Reading a minibinder interface one replacement at a time

The binder covers a surface of strands, loops and a short helical stretch on a lipocalin-like domain-containing protein from Gemmataceae. It is a largely helical chain of 65 residues. All structures and binding effects here are computed, and none is measured.

Target sequence: MRTLLALGLVATVFGAYAVADDKKDPTTGKWVIESVTRDGKPNNALKGATREHTDGKYTLTPVKDSKAAPTTGTYTLDTTKSPVTIDIKPKGGTYDGKTLLGIAKLDGDTLTVAFAEPGKDRPTKFESAEGSGIVVAVHKKAK

Starting binder sequence: SLVNKFEDMLQKMLEMVKKMVKMMKEMGMKDSPLGKMLQEMYDMLQQMLMPMVFQGPPPELLKQQ

Predicted starting complex, target first:
């Protein structure tokens, strides 16, 4: 809870600083997939693929030793929620135009995203239990 | 589920083909006919696996669930 009235000058400076950060997407940049789990099962094939976030658009690029095509889509973050929510809209494929409801956390250089299948409830934990259909993807910031 | 079994099969095939591609590279045979065929198999398997996770599984697997 912010103390708005007792520290007016401090609140003004803090407010200006917060406004300067309001439009930043803290997930902006390039991320390397460290692990993926889907429906309780690890998917080791995706380790080393990259995810890039720019202006609400993402690109997933396969591992460098493959010529497989990248995939794209859009995302919307809500950093006012706890956990932070991320709504994912893939472009192309079976889920084209669908919204995948997810959550995200950023711990230093580690970005963790958990998301459900279209039409399923948003995850409340960063867990991919068998039977859940939930994907948990752990990424490290690219250098 | 059929999606899980299909994904598991693709991952096992990918790991085997990846090892074969690596072996061909280490033997200096990546550009041989066999090396090129193995690389194409690897690329195809990667093309199938990434979209399954992030864009959804093939619709055929969903209608049999």

Each step changes the binder and is compared with the baseline, the best design so far.

Q: What does Q55->F do in the binder's second helix?

A: The design is predicted to bind far worse. Q55 lies against target T71, G92 and G93 and hydrogen bonds to the backbone of K91, T94 and Y95. With phenylalanine, no reliable complex emerges. A bulky, nonpolar ring probably suits this backbone-lined site poorly.

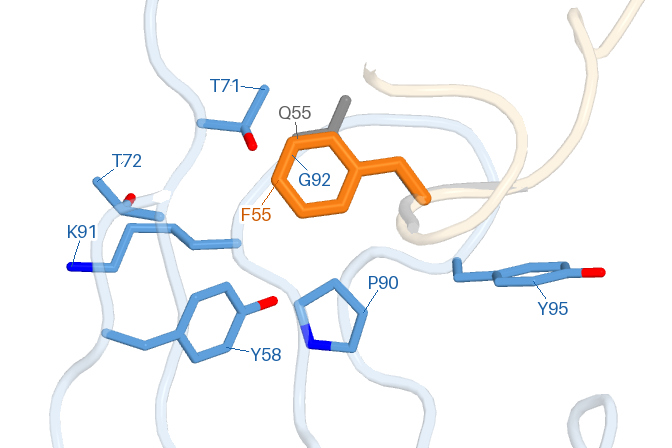
Q55->F near target T71, K91 and G92, with the old side chain gray, the new one orange and target residues blue. Here and below, any dashes link polar atoms that lie close in one sampled model; the text follows the consensus of the predictions, so the two can differ.

Q: How do D8->E and V21->I fare in the first helix?

A: Predicted affinity is higher, and both enter the baseline. Neither position touches the target steadily, before or after. Binder P51 gains target T71 while binder N4 loses target K41, which hardly explains the gain. Better helix stability is one possibility.

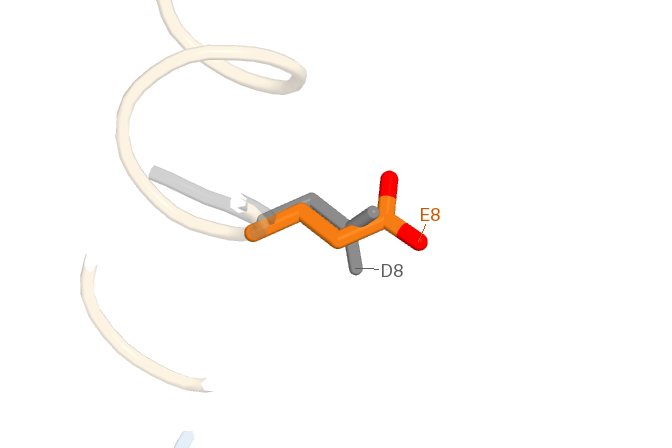
D8->E, with no target residue near enough to draw.

Q: What about Q47->M in the second helix?

A: This replacement is predicted to be harmful. Glutamine rests on target A68 and A69 and hydrogen bonds to the A69 backbone. Methionine lacks the amide and only grazes A68, suggesting that this loop favors a polar partner.

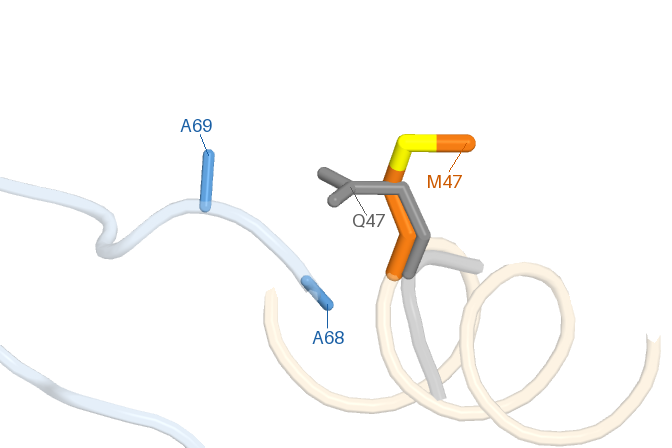
Q47->M beside target A68 and A69.

Q: One turn earlier, what follows from D43->M?

A: Predicted affinity is much lower. Both side chains lie against target S66 and K67, but only aspartate hydrogen bonds to S66 and the K67 backbone. Packing alone seems insufficient here.

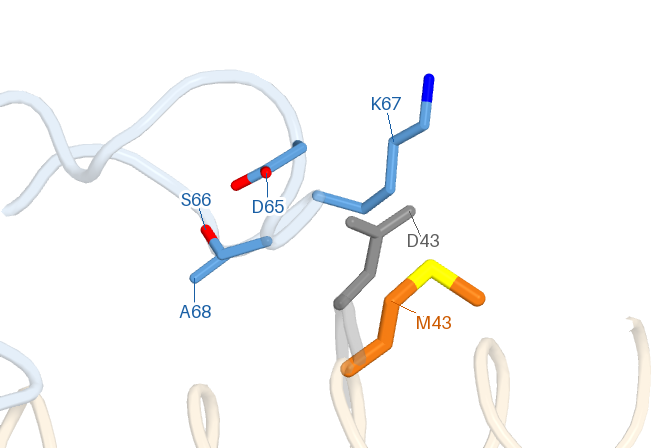
D43->M beside target S66 and K67.

Q: What happens with E7->D and L49->E, in the first and second helices?

A: The pair is far inferior by the score. Binder E7 forms a salt bridge with target R38 and a hydrogen bond with N43, while binder L49 leans on target N43 and L46. The variant has no dependable placement. Shorter reach or a charge against leucine could be responsible.

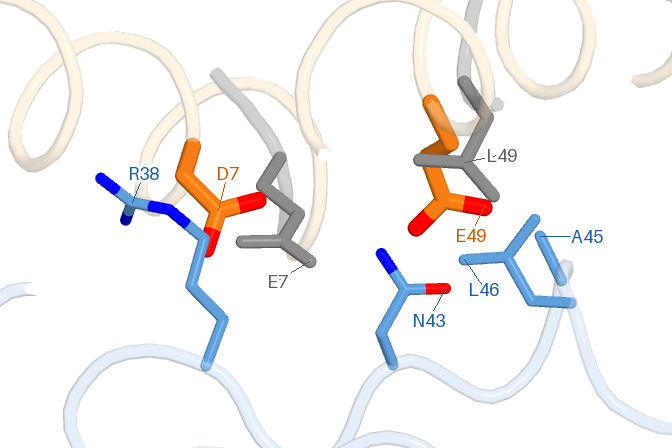
E7->D and L49->E with target R38, N43 and L46.

Q: What comes of V3->A, near the binder's start, with Q47->I?

A: The design is predicted to bind worse. Position 3 loses a faint touch on target R38. Isoleucine sits on target K67 and A68 but, like methionine, gives up the A69 backbone bond. That shared loss is a plausible cause, though this step does not isolate it.

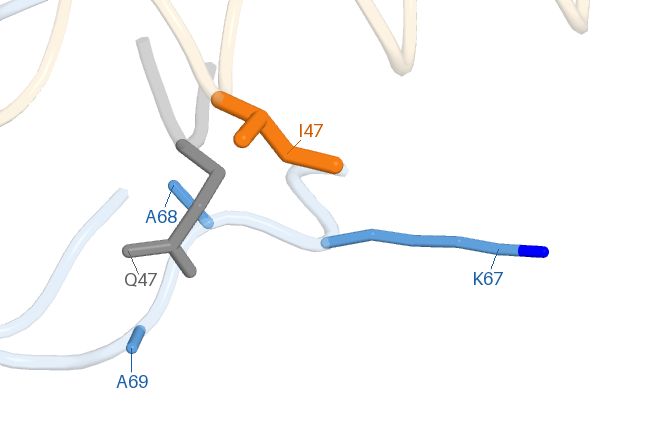
Q47->I beside target K67, A68 and A69.

Q: How does E7->M do alone?

A: It is predicted to be harmless, and the baseline stays. Methionine loses the salt bridge to target R38 and only brushes N43. That bridge therefore looks dispensable, which casts some suspicion on L49->E in the earlier pair.

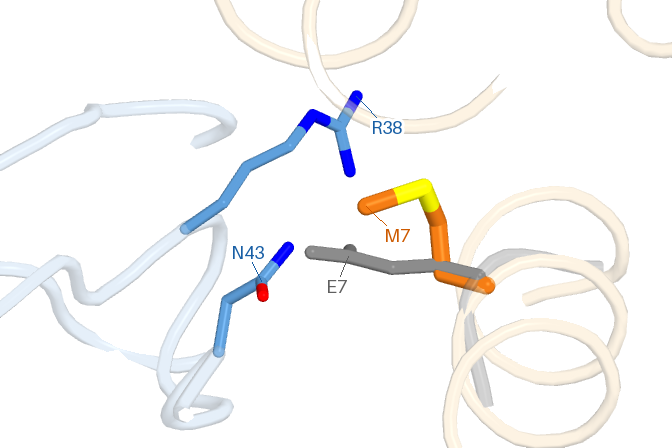
E7->M with target R38 and N43.

Q: What about L49->K with L62->F in the third helix?

A: Together they are predicted to be very harmful. Binder L49 had packed on target N43 and L46, and binder L62 had just reached target T94. No credible complex remains. Both charges tried at 49 accompany this result, hinting at a nonpolar preference, but neither is tested alone.

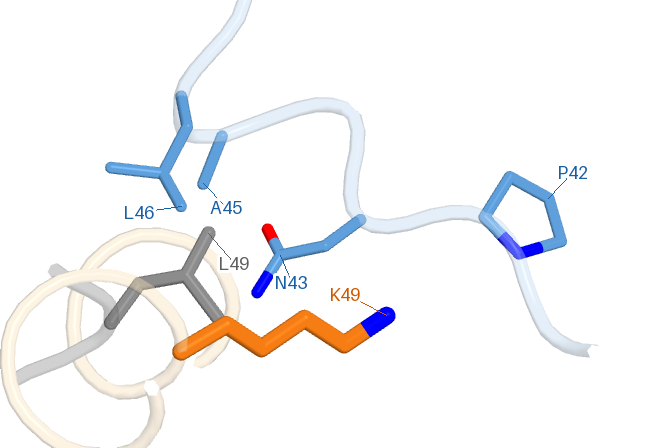
L49->K near target N43, A45 and L46.

Q: What is the effect of M50->W in the second helix?

A: Predicted affinity is lower. Tryptophan keeps methionine's contacts with target L46, L60, T61 and P62, adds A49, A68 and T71, and hydrogen bonds to the A69 backbone. However, binder Q39 and Y42 lose contacts along the target's V63 to S66 loop. The large ring may shift the helix.

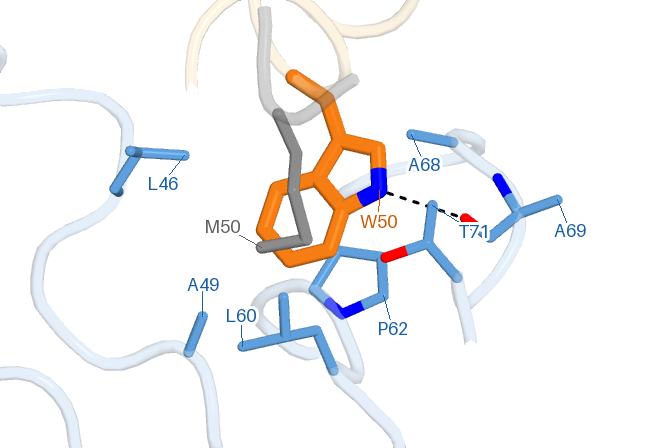
M50->W among target L46, L60, P62 and A69.

Q: And Q46->M, one turn before it?

A: The design is superior by the score and becomes the baseline. Glutamine hydrogen bonds to the target's A45 backbone and touches S66, whereas methionine settles against P62 and A68. Nonpolar packing there apparently outweighs the lost bond.

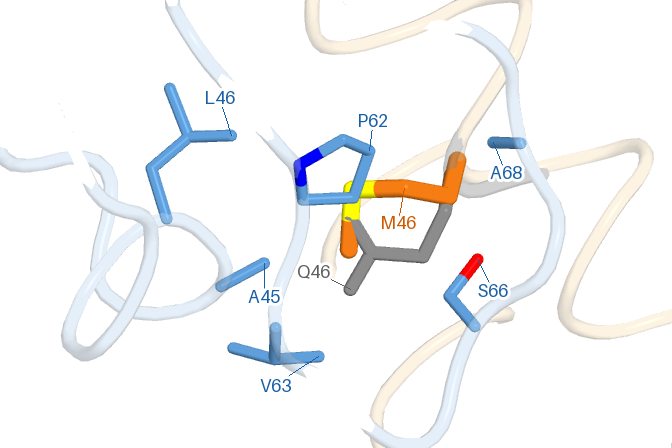
Q46->M among target A45, P62, S66 and A68.

Q: What does Q11->V do in the first helix?

A: Predicted affinity is about unchanged, so it is not kept. Valine still touches target N43 but drops glutamine's bonds to the P42 and N44 backbone. Those bonds seem to contribute little overall.

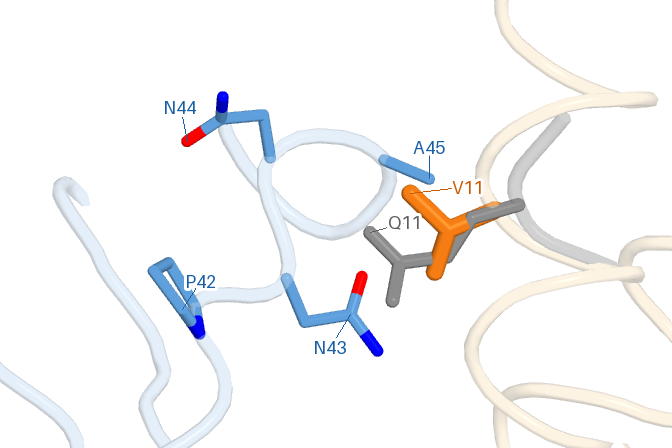
Q11->V beside target P42, N43 and N44.

Q: How does F54->L fare, late in the second helix?

A: The variant is predicted to bind worse. Phenylalanine contacts target L46, L60 and F115. Leucine keeps F115 but trades the others for Y58 and I88. The larger, flat ring probably fills this hydrophobic site better.

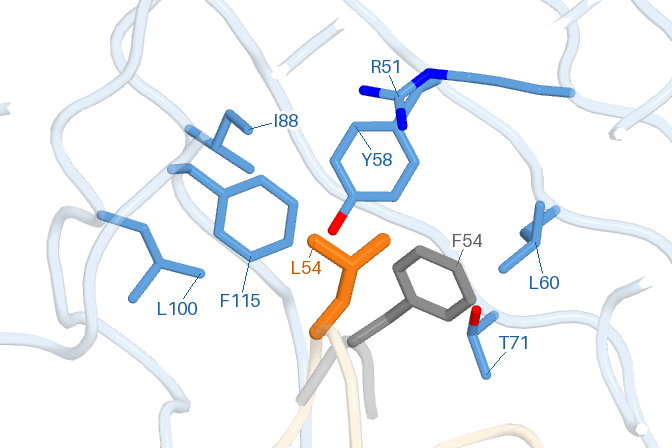
F54->L among target Y58, L60, I88 and F115.

Q: What follows from Q55->K with L62->W?

A: Predicted affinity is far lower. Tryptophan spreads over target T94, Y95 and E117. Lysine keeps glutamine's packing and main-chain bonds but loses the bond to the target's K91 backbone. Together with Q55->F, this points toward the amide, though tryptophan may share the cost.

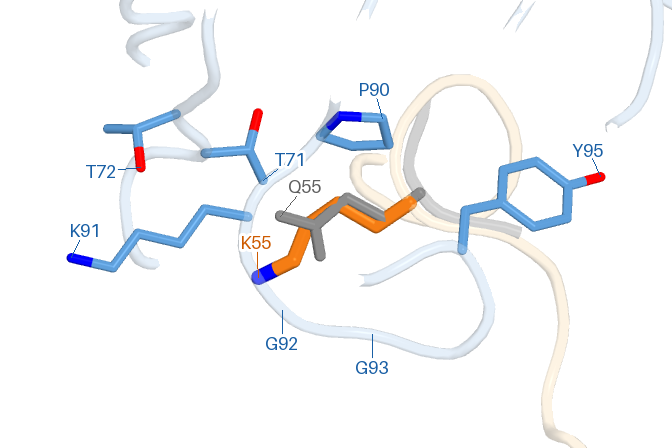
Q55->K near target T71, K91 and Y95.

Q: What about K25->H in the first helix?

A: The replacement is predicted to be harmless and is left out. Lysine only skims target D65, and histidine makes no lasting contact, as fits a peripheral position.

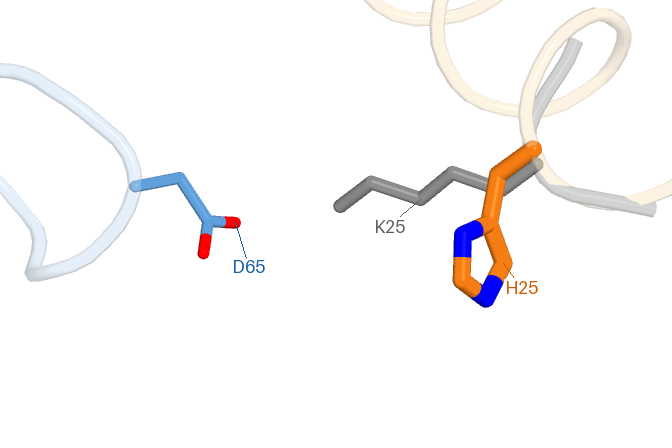
K25->H near target D65.

Q: How do Q11->M and L49->I work together?

A: The design is inferior by the score. Methionine lies along target N43, N44 and A45 without backbone bonds. Isoleucine contacts target A45 instead of N43 and L46. Since valine is tolerated at 11, altered packing at 49 is the likelier cause, though unproven.

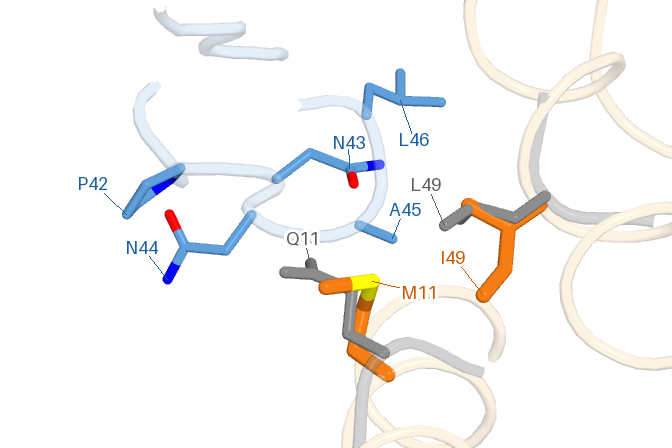
Q11->M and L49->I along target P42 to L46.

Q: What happens with Y42->L in the second helix?

A: It is predicted to be strongly harmful. Tyrosine rests on target S66, while leucine scarcely reaches D65. Neighboring binder D43 also loses its hydrogen bond to target S66, so the ring may help seat the helix against this loop.

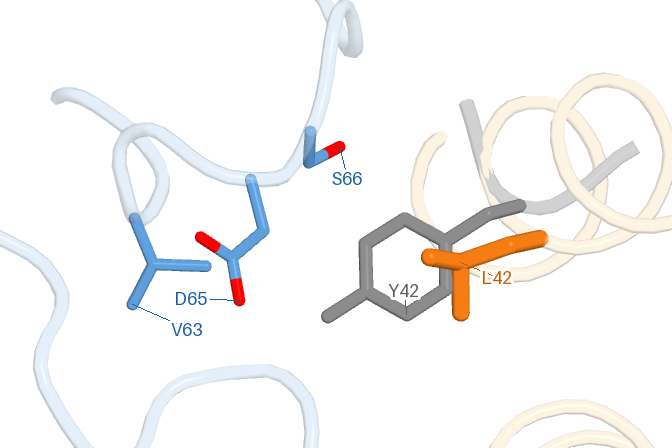
Y42->L with target V63, D65 and S66.

Q: What do N4->D and P51->R do, in the first and second helices?

A: The design is predicted to bind better and becomes the baseline. Asparagine hydrogen bonds to target R38 and D39; aspartate forms salt bridges with R38 and K41, despite the like charge of D39. Arginine touches target T71 less than proline did, but removing proline may steady the helix. Binder K18 and Y42 also gain bonds to target D65. Neither replacement can take sole credit.

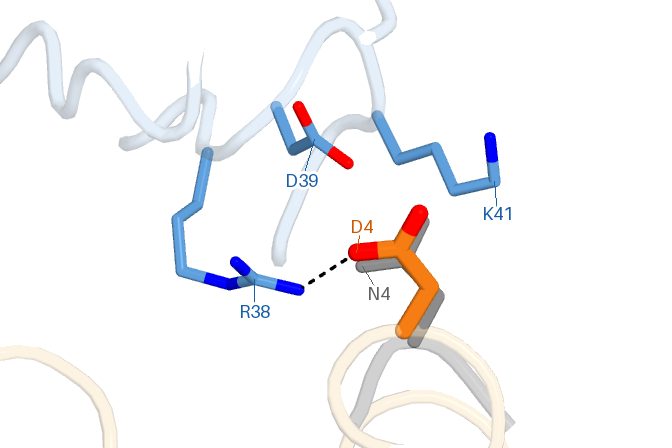
N4->D with target R38, D39 and K41.

Q: What does K18->R do in the first helix?

A: Predicted affinity is essentially the same, and lysine stays. Arginine loses the salt bridge to target D65 and finds no stable substitute, so that bridge appears optional.

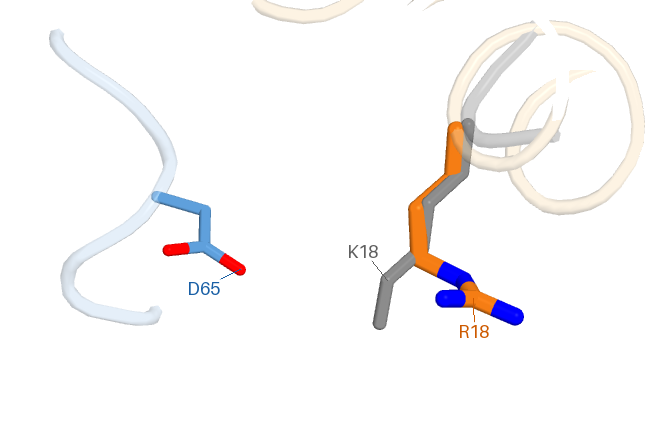
K18->R near target D65.

Q: What comes of D43->R with P57->I, in the loop after the second helix?

A: This design is predicted to bind worse. Arginine lies on target K67 and A68 without aspartate's hydrogen bonds, and brings a like charge near K67. Isoleucine keeps the backbone bond to target T94 but loses proline's packing on Y95. Either could matter, and the lost bonds at 43 echo D43->M.

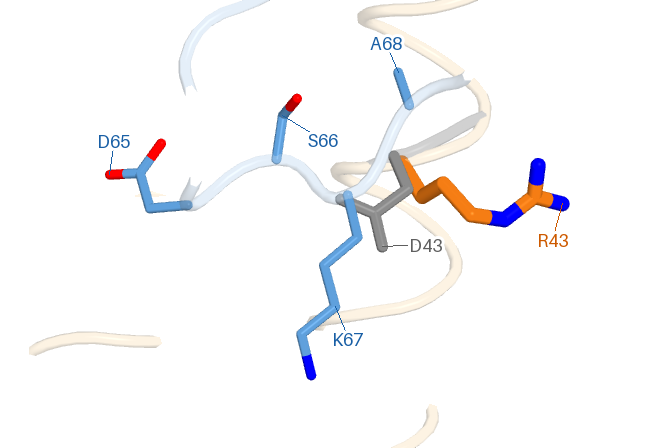
D43->R beside target S66, K67 and A68.

The overall best design carries N4->D, D8->E, V21->I, Q46->M and P51->R. It is predicted to bind far better than the start, with a confidently modelled interface.

Final binder sequence: SLVDKFEEMLQKMLEMVKKMIKMMKEMGMKDSPLGKMLQEMYDMLMQMLMRMVFQGPPPELLKQQ

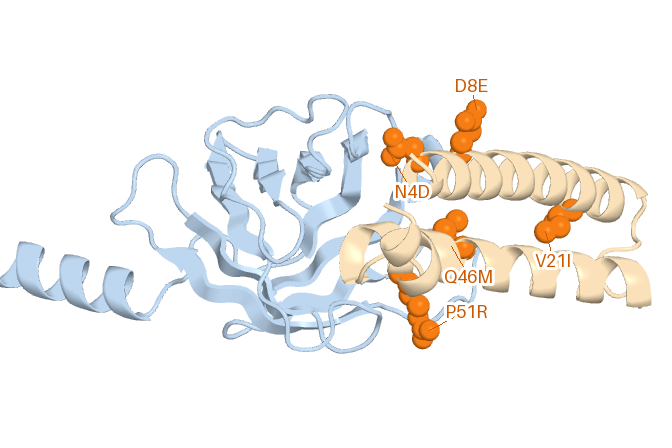
The final complex, with the target pale blue, the binder pale orange and side chains that differ from the start as orange spheres.

For this target, the predictions favor a second helix with a fitted nonpolar face. Binder M50 and aromatic F54 cover target L46 and L60, with F54 also reaching F115. Methionine suits position 46 near target A68, and leucine appears to suit 49 against target L46.

Around that face, they favor side chains that engage the target's loops: binder Y42 and D43 at target D65 to K67, and binder Q55 at the target's K91 backbone. Glutamine beats nonpolar options at 47, although its backbone bond is absent from the final model. Aspartate at 4, facing target R38 and K41, is favored together with arginine at 51. Positions 7, 11, 18 and 25 each tolerate a replacement.

The predictions argue against tryptophan at 50, leucine at 42 or 54, losing the hydrogen-bonding groups at 43 or 55 and, less certainly, a charge at 49.